Scientist: A protein surface mixes greasy side chains, charges and exposed backbone, and a binder has to make up for the water it displaces from each. How can a nanobody do that on this metallo-beta-lactamase domain-containing protein from Cellulomonas?

The target is: MIDPAVTAREVDGLTAAIRSRGWTPVAVWSTHAHWDHVLDGPALAHLPRWSAGVPATDRETLAAERDADPELARSGEPPAPVAAAATDFPRRSPGALDWPGPTVQVLVHAAHARPHTALFLPDAGALVAGDMLSDVEIPLLDLSADDPVGDYLSALGLLEATGASVVVPGHGHVGSDLGRRLAADRAYLSALVDGVETTDDRCALPWTAAAHAAHRDAVGR

The starting nanobody is: QVQLVESGGGLVQAGGSLRLSCAASGFTFSDYLVRWYRQAPGKEREWVAAIFPNGDNTYYADSVKGRFTISRDNAKNTVYLQMNSLKPEDTAVYYCNVIEINTLEPNEEYWGQGTQVTVSA

Computed backbone of the complex, before any changes:
Amino acid sequence: MIDPAVTAREVDGLTAAIRSRGWTPVAVWSTHAHWDHVLDGPALAHLPRWSAGVPATDRETLAAERDADPELARSGEPPAPVAAAATDFPRRSPGALDWPGPTVQVLVHAAHARPHTALFLPDAGALVAGDMLSDVEIPLLDLSADDPVGDYLSALGLLEATGASVVVPGHGHVGSDLGRRLAADRAYLSALVDGVETTDDRCALPWTAAAHAAHRDAVGR
Amino acid sequence: QVQLVESGGGLVQAGGSLRLSCAASGFTFSDYLVRWYRQAPGKEREWVAAIFPNGDNTYYADSVKGRFTISRDNAKNTVYLQMNSLKPEDTAVYYCNVIEINTLEPNEEYWGQGTQVTVSA
């Protein structure tokens, strides 16, 4: 299970759906340290939680960030609890997860958060992207990094090399359009670096418009 | 310190074959994702093929799938690109690239100097 949902009902419902298929969850994966990617549930709390060396973050701070989220507050749903810190994932070989399931190639990068992971499942041609390759969000930069655009472009090249036929983003919709998502994100970053007005319609949401303004202040002219 | 040297480029007729080599020194090659890129005159550099360190899984751009084969020899620190059924549109400078994937830090990336491939009609 990778980055479970944010309400207690959502996490319980997901766990029940897995069990109703006759599946047994064996681990939980956190792609990065943001509050919405480190949540837990009663049926998951005893499972190993893996990441690519995501630093332990203060659980009280994460809970405060979660509880401050206006969209979660508007839902009226009890939030999912903050999980215990993840441990580094077990390695079968360089970049391979050591587990009984299908082959998973772990792709570690610094786009958006450091560290951040994507999981590539070559047998299915599926890329679980974390907070990358969204059809609804622009590239969200780590503005605390020395070269946030360079870090993001490097990560896009890493994801491109998978040739994935299915993209599963952390935010947005599953798609079969890896090439188009790559091109859209590269075009956004090029316009940002060149100080050219973006035509990316993903900037139309309040939080993406705010993120874009912050990007222009930090990177653009 | 880190060096990538491509070789094996040249002039070939359409339908012909070439084998490119990328020799690496100054690092542990087996921990890196190795990629081939190409750049035609006046065009942006494009990804062609990749080989992952674990299990030597290989992936290809749609334009070369079924015609090109990437392979590696970790004992020789060398990666190969076998290019079959070459077309005039395959004419480009071909670059070897490596990027580290087994790190908790931002990925280190290295480029070779490139080798010219020219496919005549």
């Amino acid at each position: 299970m990778i980055d479970p949902a944010v309400t207690a009902r959502e996490v319980d419902g997901l766990t029940a759906a897995i069990r109703s298929r006759g599946w047994t969850p064996v681990a939980v994966w956190s792609t990065h340290a943001h509050w919405d990617h480190v949540l837990d549930g009663p049926a998951l709390a005893h499972l190993p939680r893996w990441s690519a060396g995501v630093p332990a973050t203060d659980r009280e701070t994460l809970a405060a960030e979660r509880d401050a989220d206006p969209e979660l507050a508007r839902s009226g749903e009890p939030p999912a609890p903050v999980a215990a810190a993840a441990t580094d994932f077990p390695r079968r070989s360089p970049g391979a997860l050591d587990w009984p399931g299908p082959t998973v190639q772990v792709l570690v990068h610094a786009a958006h958060a450091r560290p951040h992971t994507a999981l590539f499942l070559p047998d299915a041609g599926a890329l679980v992207a974390g907070d990358m390759l969204s059809d609804v969000e622009i590239p969200l930069l780590d503005l605390s990094a020395d070269d946030p655009v360079g870090d993001y472009l490097s990560a896009l090249g890493l994801l491109e090399a998978t040739g994935a036929s299915v993209v599963v983003p952390g935010h947005g919709h599953v798609g079969s359009d890896l090439g188009r998502r790559l091109a859209a994100d590269r075009a956004y970053l090029s316009a940002l670096v060149d100080g050219v007005e973006t035509t990316d319609d993903r900037c139309a949401l309040p939080w993406t418009a705010a993120a874009h303004a912050a990007h222009r202040d930090a990177v653009g002219r | 310190q880190v060096q990538l040297v491509e070789s094996g480029g040249g002039l070939v007729q359409a339908g012909g074959s070439l084998r490119l080599s990328c020799a690496a020194s100054g690092f542990t090659f087996s921990d890196y994702l190795v990629r081939w890129y190409r750049q035609a005159p006046g065009k942006e550099r494009e990804w062609v093929a990749a080989i992952f360190p674990n299990g030597d899984n290989t992936y290809y751009a749609d334009s070369v799938k079924g015609r090109f084969t990437i392979s590696r020899d970790n004992a020789k620190n060398t990666v190969y690109l076998q290019m079959n059924s070459l077309k005039p549109e395959d004419t480009a400078v071909y670059y070897c690239n490596v990027i580290e994937i087994n790190t908790l830090e931002p990925n280190e990336e290295y480029w070779g100097q490139g080798t010219q491939v020219t496919v005549s009609a």

Colleague: It needs to cover nonpolar patches while giving buried polar groups new partners. The structures and binding effects here are computational estimates, and only experiments could confirm them. Numbering runs sequentially along each chain, without an antibody scheme.

Scientist: Take L33F/R35N in the binder's CDR1 together with I101Q/L104I in CDR3. What do the original residues touch?

Colleague: The starting design has no reliable placement on the target, so no contacts can be assigned. The edits bring a predicted loss, and the binder still has no settled position.

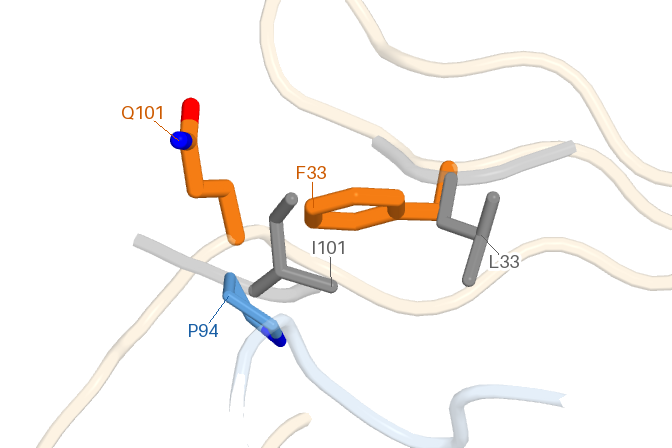
I101Q and L33F near target Pro94, with the old binder laid onto the new pose; old side chains are gray, new ones orange and target residues blue. Throughout, dashed lines are the polar contacts of just the one model drawn; only those that persist from model to model count as bonds in the text.

Scientist: What about N107Y alone, putting an aromatic ring in CDR3?

Colleague: Asn107 has no known partner. This design is less likely to bind, by the model. Tyrosine offers more surface to bury, but no dependable interface forms.

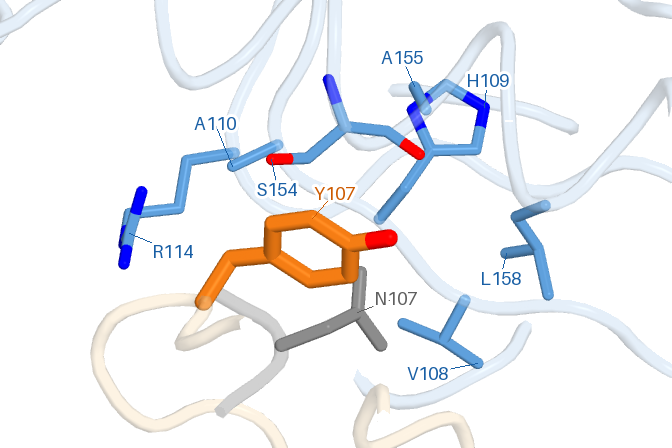
N107Y with target Val108, His109, Arg114 and Leu158.

Scientist: And L104I by itself?

Colleague: That moves a side-chain branch closer to the CDR3 backbone, at a leucine with no established contacts. The design is predicted to bind more weakly. Its placement stays uncertain, so the reason is unclear.

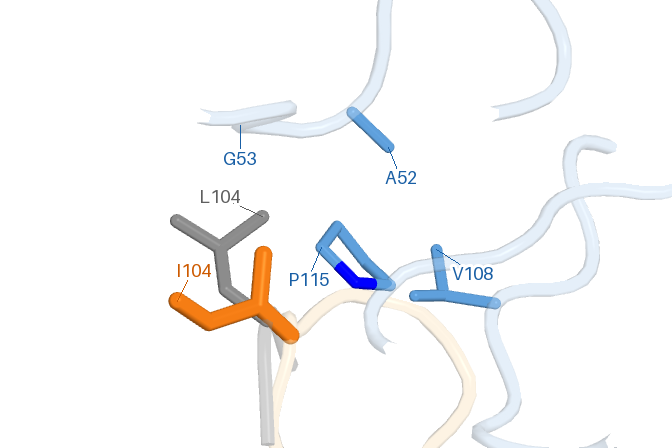
L104I with target Ala52, Gly53, Val108 and Pro115.

Scientist: Suppose all three loops change, with L33I/F52L/T103D/L104M?

Colleague: These reshape nonpolar side chains, remove a CDR2 ring and add an acid to CDR3, all where contacts are unknown. The result is a predicted loss, with no credible pose to show which edit matters.

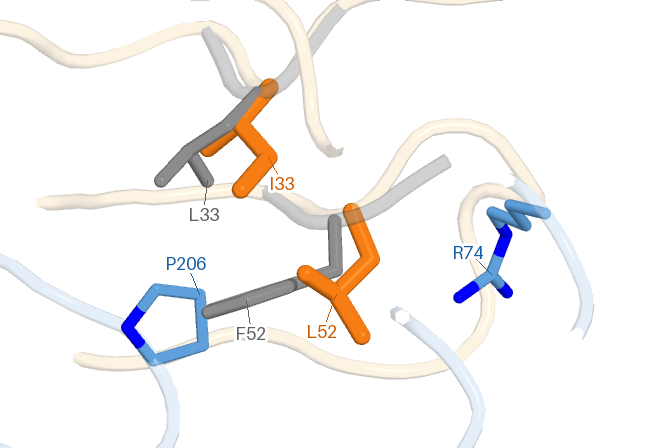
F52L and L33I with target Arg74 and Pro206, the old binder laid onto the new pose.

Scientist: How does N57D fare in CDR2?

Colleague: Asn57, also without an assigned partner, becomes an acid of similar shape. Binding is expected to weaken, and the added charge gives the binder no definite place to sit.

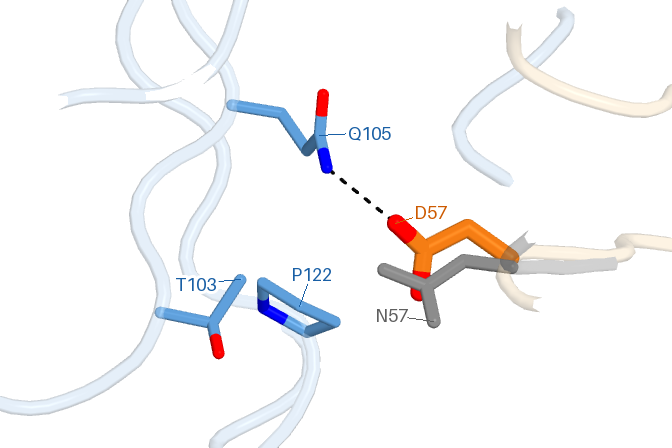
N57D with target Thr103, Gln105 and Pro122.

Scientist: What happens with D31I/N54I/P106N/N107H?

Colleague: Polar residues in CDR1 and CDR2 turn greasy, and CDR3 trades a rigid proline and an asparagine for asparagine and histidine. None of the originals has known contacts. By the model, the design is less likely to bind. It remains unplaced, and the starting sequence is still the best design so far.

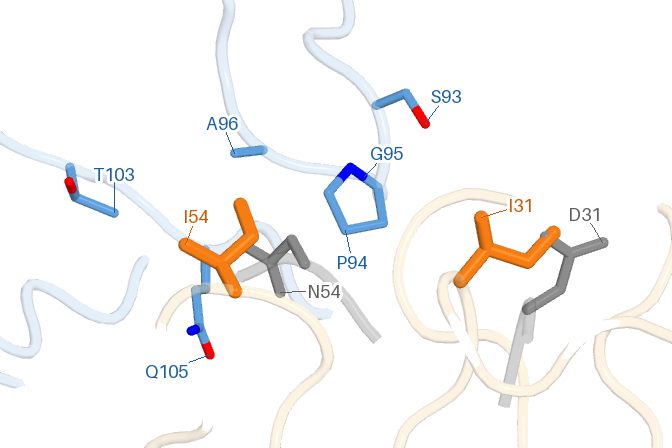
N54I and D31I with target Ser93, Pro94, Gly95 and Gln105.

Scientist: Consider N54D/G55Y/N57Q in CDR2, combined with I101Y in CDR3.

Colleague: Again the old residues have no defined partners. This is a large predicted gain, and a confident pose appears. Binder Asp54 hydrogen-bonds to target Ser93, Gln105 and the Gly95 backbone. Binder Tyr55 lies against target Arg92, Ala96 and Thr103, while Gln57 only grazes the surface. Binder Tyr101 rests on target Leu107 and makes a backbone-to-backbone hydrogen bond with Val108.

A short polar group plausibly suits the exposed loop, with the rings covering the surfaces on either side, but no single edit can take the credit. All four are carried forward.

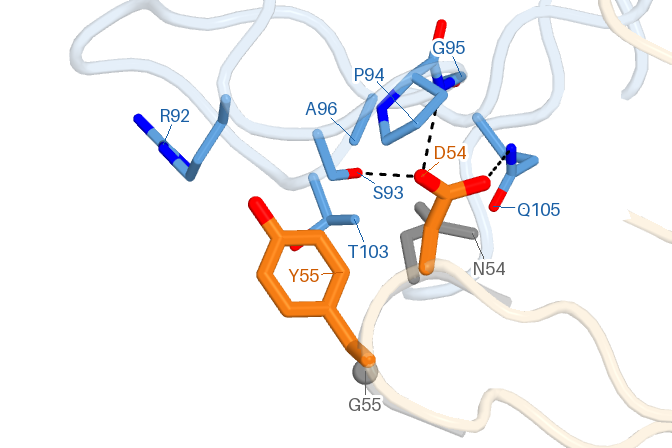
N54D and G55Y with target Arg92, Ser93, Gly95, Ala96, Thr103 and Gln105.

Scientist: From there, what does Y59S do?

Colleague: Binder Tyr59, in CDR2, sits against target Phe120, Pro122 and Thr162. With serine, the design is predicted to bind more tightly. Ser59 hydrogen-bonds to the backbone of target Ala161, and binder Phe52, Gln57 and Tyr101 pick up contacts with target Ala161, Pro122 and Leu158, respectively. Binder Trp47 loses target Gly163, and binder Asn102 its bond to target Arg91.

The smaller side chain may let the binder settle closer to the helix. This becomes the best design so far.

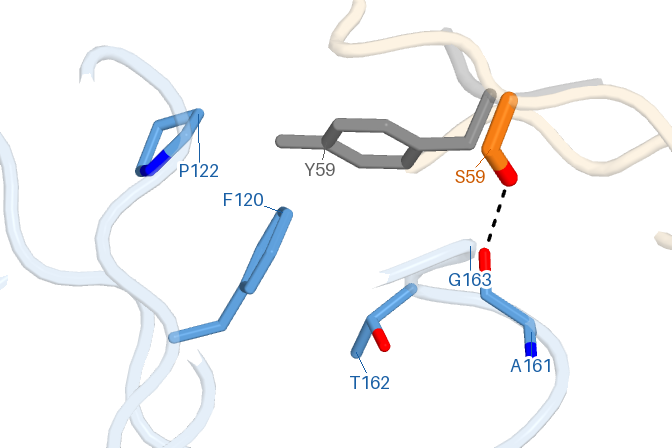
Y59S with target Phe120, Pro122, Ala161 and Thr162.

Scientist: What if D54N then removes the charge at binder position 54?

Colleague: Asp54 now hydrogen-bonds to target Ser93 and the Gly95 backbone, and touches Ala96 and Gln105. Predicted binding is about the same. Asn54 bonds to target Gln105 instead, while binder Tyr101 gains a bond to the target's Pro94 backbone and binder Asn102 one to target Arg91. The network seems able to rearrange, making the charge dispensable. Asp54 stays.

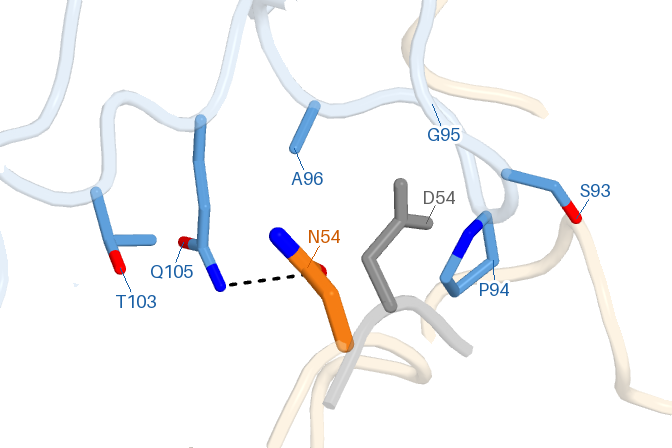
D54N with target Ser93, Gly95, Ala96 and Gln105.

Scientist: How about Y55G/S59Y/Y101I/E105D?

Colleague: Binder Tyr55 hydrogen-bonds to target Arg92 and covers Ala96 and Thr103, and Ser59 holds the target's Ala161 backbone. Binder Tyr101 contacts target Gly95, Leu107, Val108 and Leu158, while binder Glu105 just brushes target Arg114. Changing them gives a large predicted loss, and the pose is no longer trustworthy. Removing both rings while restoring bulk at 59 probably undoes the fit, though their shares can't be separated.

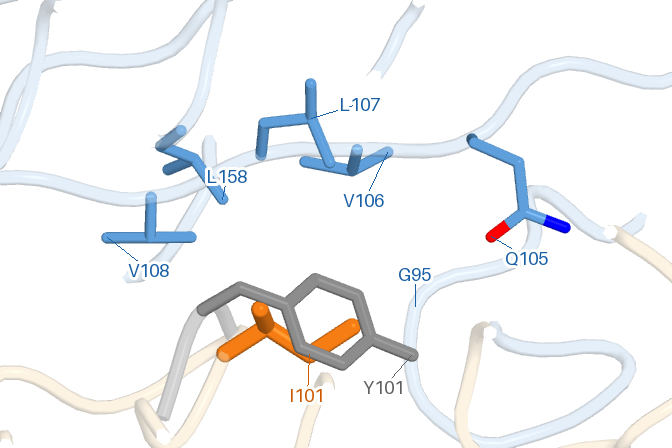
Y101I with target Gly95, Leu107, Val108 and Leu158.

Scientist: And Y101L on its own?

Colleague: This replaces the CDR3 ring lying on target Gly95, Leu107 and Leu158, at the residue whose backbone pairs with Val108. The model finds no appreciable change in binding. Leu101 only skims target Gln105, Leu107 and Leu158, and binder Phe52 and Asp54 lose touch with target Leu107 and Ala96. The thinner contacts don't explain the even outcome, but the ring appears nonessential. Tyr101 is retained.

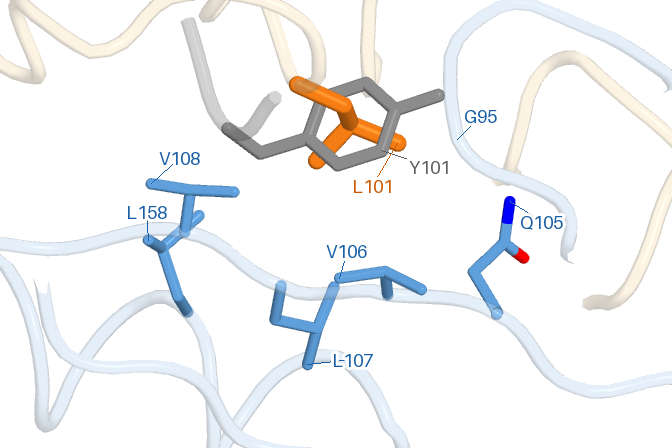
Y101L with target Gln105, Leu107, Val108 and Leu158.

Scientist: What about that edit within Y55G/Q57D/S59Y/Y101L?

Colleague: Binder Gln57 rests on target Pro122, and the other positions engage the target's Arg92 loop, Ala161 backbone and Leu107 patch as before. This design is far less likely to bind, by the model, and has no reliable pose. Since Leu101 is tolerated alone, suspicion falls on CDR2. Both combinations containing Y55G/S59Y lose the pose, although Tyr59 is compatible with it in an earlier design. That suggests Tyr55 matters, without isolating it.

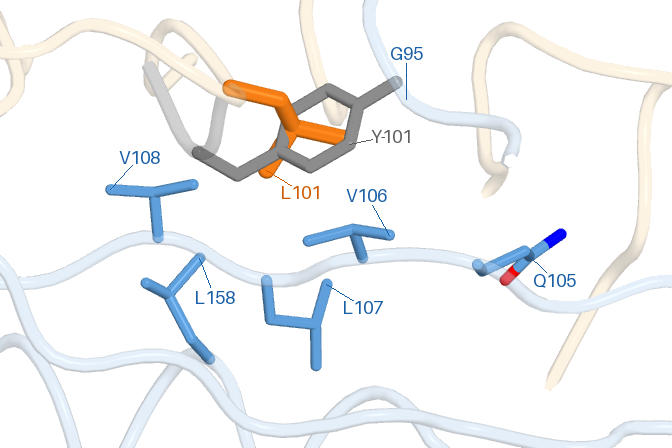
Y101L, as part of the combined edit, with target Gly95, Leu107, Val108 and Leu158.

Scientist: What comes of D54R/Y101K/L104N/P106I?

Colleague: Binder Asp54 bonds to the target's Ser93 loop, and Tyr101 covers target Leu107 and Leu158. Further along CDR3, Leu104 nestles against target Gly53 and Pro115, and Pro106 lightly meets target Arg114. Predicted binding drops sharply, leaving no well-defined pose. Arg54 might be crowded, or repelled by target Arg91 and Arg92, while Lys101 and Asn104 bring polar groups to nonpolar patches. Any of these could contribute.

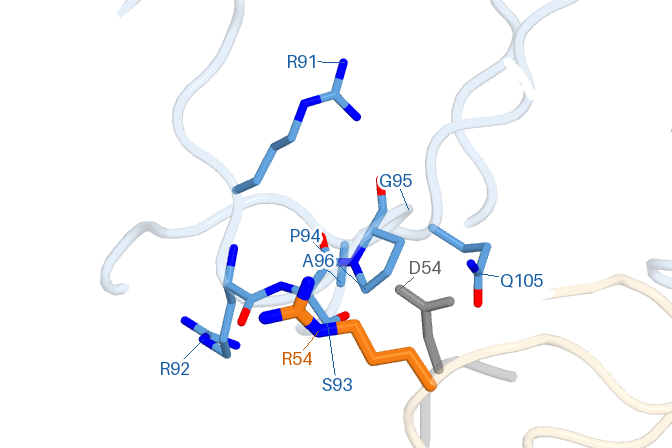
D54R with target Arg91, Arg92, Ser93 and Gln105, the variant laid onto the earlier design's pose.

Scientist: What does T103Y do in the binder's CDR3?

Colleague: Binder Thr103 has only a glancing contact with target Val108. Predicted binding is essentially unchanged. The tyrosine finds no lasting partner, so its extra surface probably goes unused, and threonine stays.

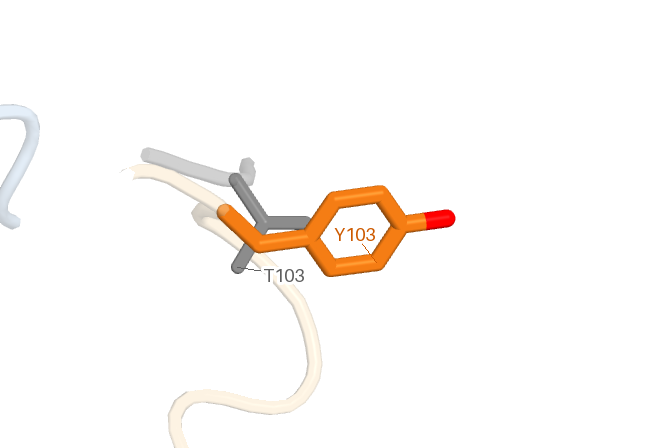
T103Y, with no target residue close enough to be drawn.

Scientist: And L33E, in CDR1?

Colleague: Binder Leu33 sits at the fringe of target Leu158 and Ala161. The design is predicted to bind much more weakly. Glu33 makes no stable target contact, and the binder adopts a different pose. Burying an acid beside that nonpolar helix face would plausibly be costly, so even a light contact can restrict the chemistry allowed.

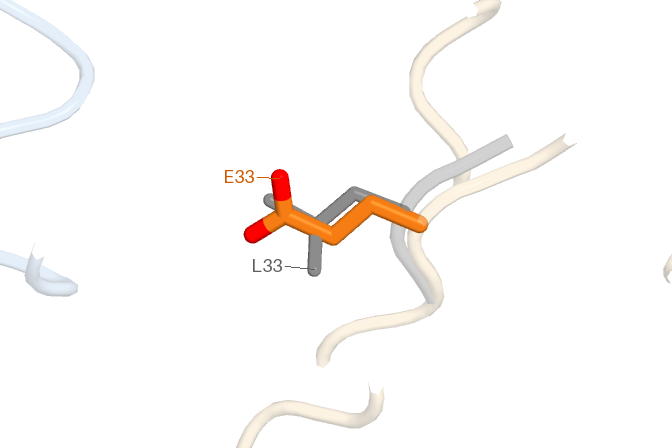
L33E, with the old binder laid onto the new pose and no target residue near enough to draw.

Scientist: What about removing an acid from CDR3 with E100A?

Colleague: Binder Glu100 only grazes target Leu158. The design is about as likely to bind as before, by the model. Ala100 has no persistent contact, and binder Tyr101 loses its backbone bond to target Val108. Binder Asn102 gains a bond to the target's Val106 backbone and touches Val108, while binder Gln57 reaches target Gln105. These shifts may offset one another. The edit isn't kept.

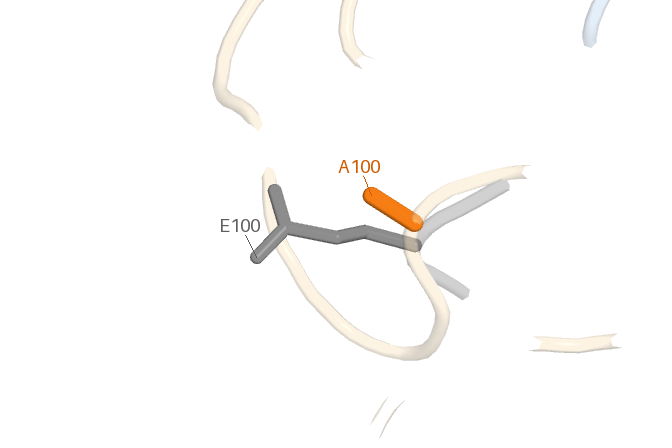
E100A, with no target residue within drawing range.

Scientist: How does R35H fare?

Colleague: Binder Arg35, in CDR1, hydrogen-bonds to the backbone of target Gly157 and lies against Ala161. Histidine produces a large predicted loss. Yet His35 keeps both contacts, binder Tyr37 gains a hydrogen bond to target Glu160, and binder Leu33 and Ile99 settle on target Leu158 and Ser154. Binder Tyr101 loses its backbone pairing with target Val108, but E100A tolerates that, so the contacts don't account for the drop. Arginine's reach or positive charge may matter near target Glu160.

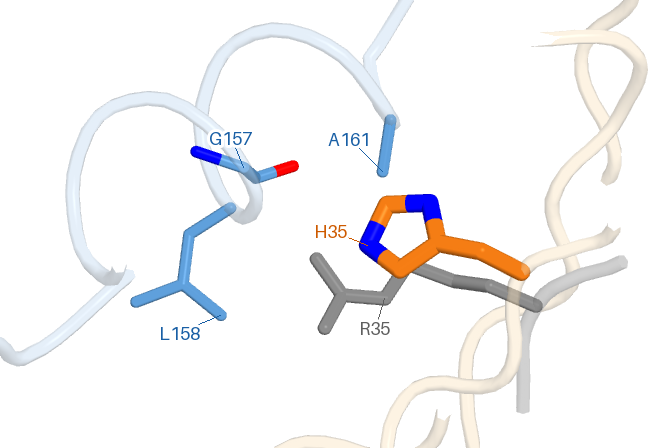
R35H with target Gly157, Leu158 and Ala161.

Scientist: Which design comes out best overall?

Colleague: The one carrying N54D/G55Y/N57Q/Y59S/I101Y, a large predicted gain over the start, with a confidently modelled interface.

Its sequence is: QVQLVESGGGLVQAGGSLRLSCAASGFTFSDYLVRWYRQAPGKEREWVAAIFPDYDQTSYADSVKGRFTISRDNAKNTVYLQMNSLKPEDTAVYYCNVIEYNTLEPNEEYWGQGTQVTVSA

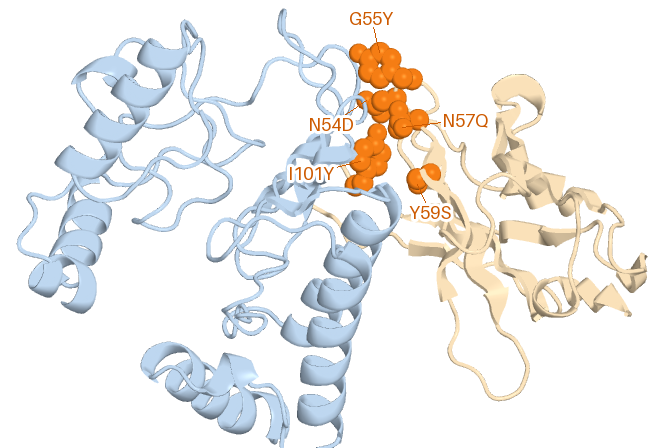
The whole final complex, with the target pale blue, the binder pale orange and side chains that differ from the start as orange spheres.

Scientist: So what does this target want from a binder?

Colleague: The predictions favor a close fit to the target helix around Ala161. Binder Arg35 and a small, polar Ser59 hydrogen-bond to its backbone, while Trp47, Ala50 and Phe52 supply nonpolar cover. At the target's loop from Arg92 to Ala96, they favor a short polar residue at binder position 54, either Asp or Asn, with Tyr55 alongside, though that ring's contribution is never isolated. In CDR3, Tyr or Leu at 101 suits target Leu107 and Leu158, Asn102 bonds to the target's Pro94 backbone, and Leu104 covers target Gly53 and Pro115. Binder positions 100 and 103 appear more forgiving.

The predictions argue against glutamate at binder position 33, histidine at 35 and a bulky tyrosine at 59. They also caution, from combined edits only, against stripping the ring from 55 or placing long positive side chains at 54 and 101.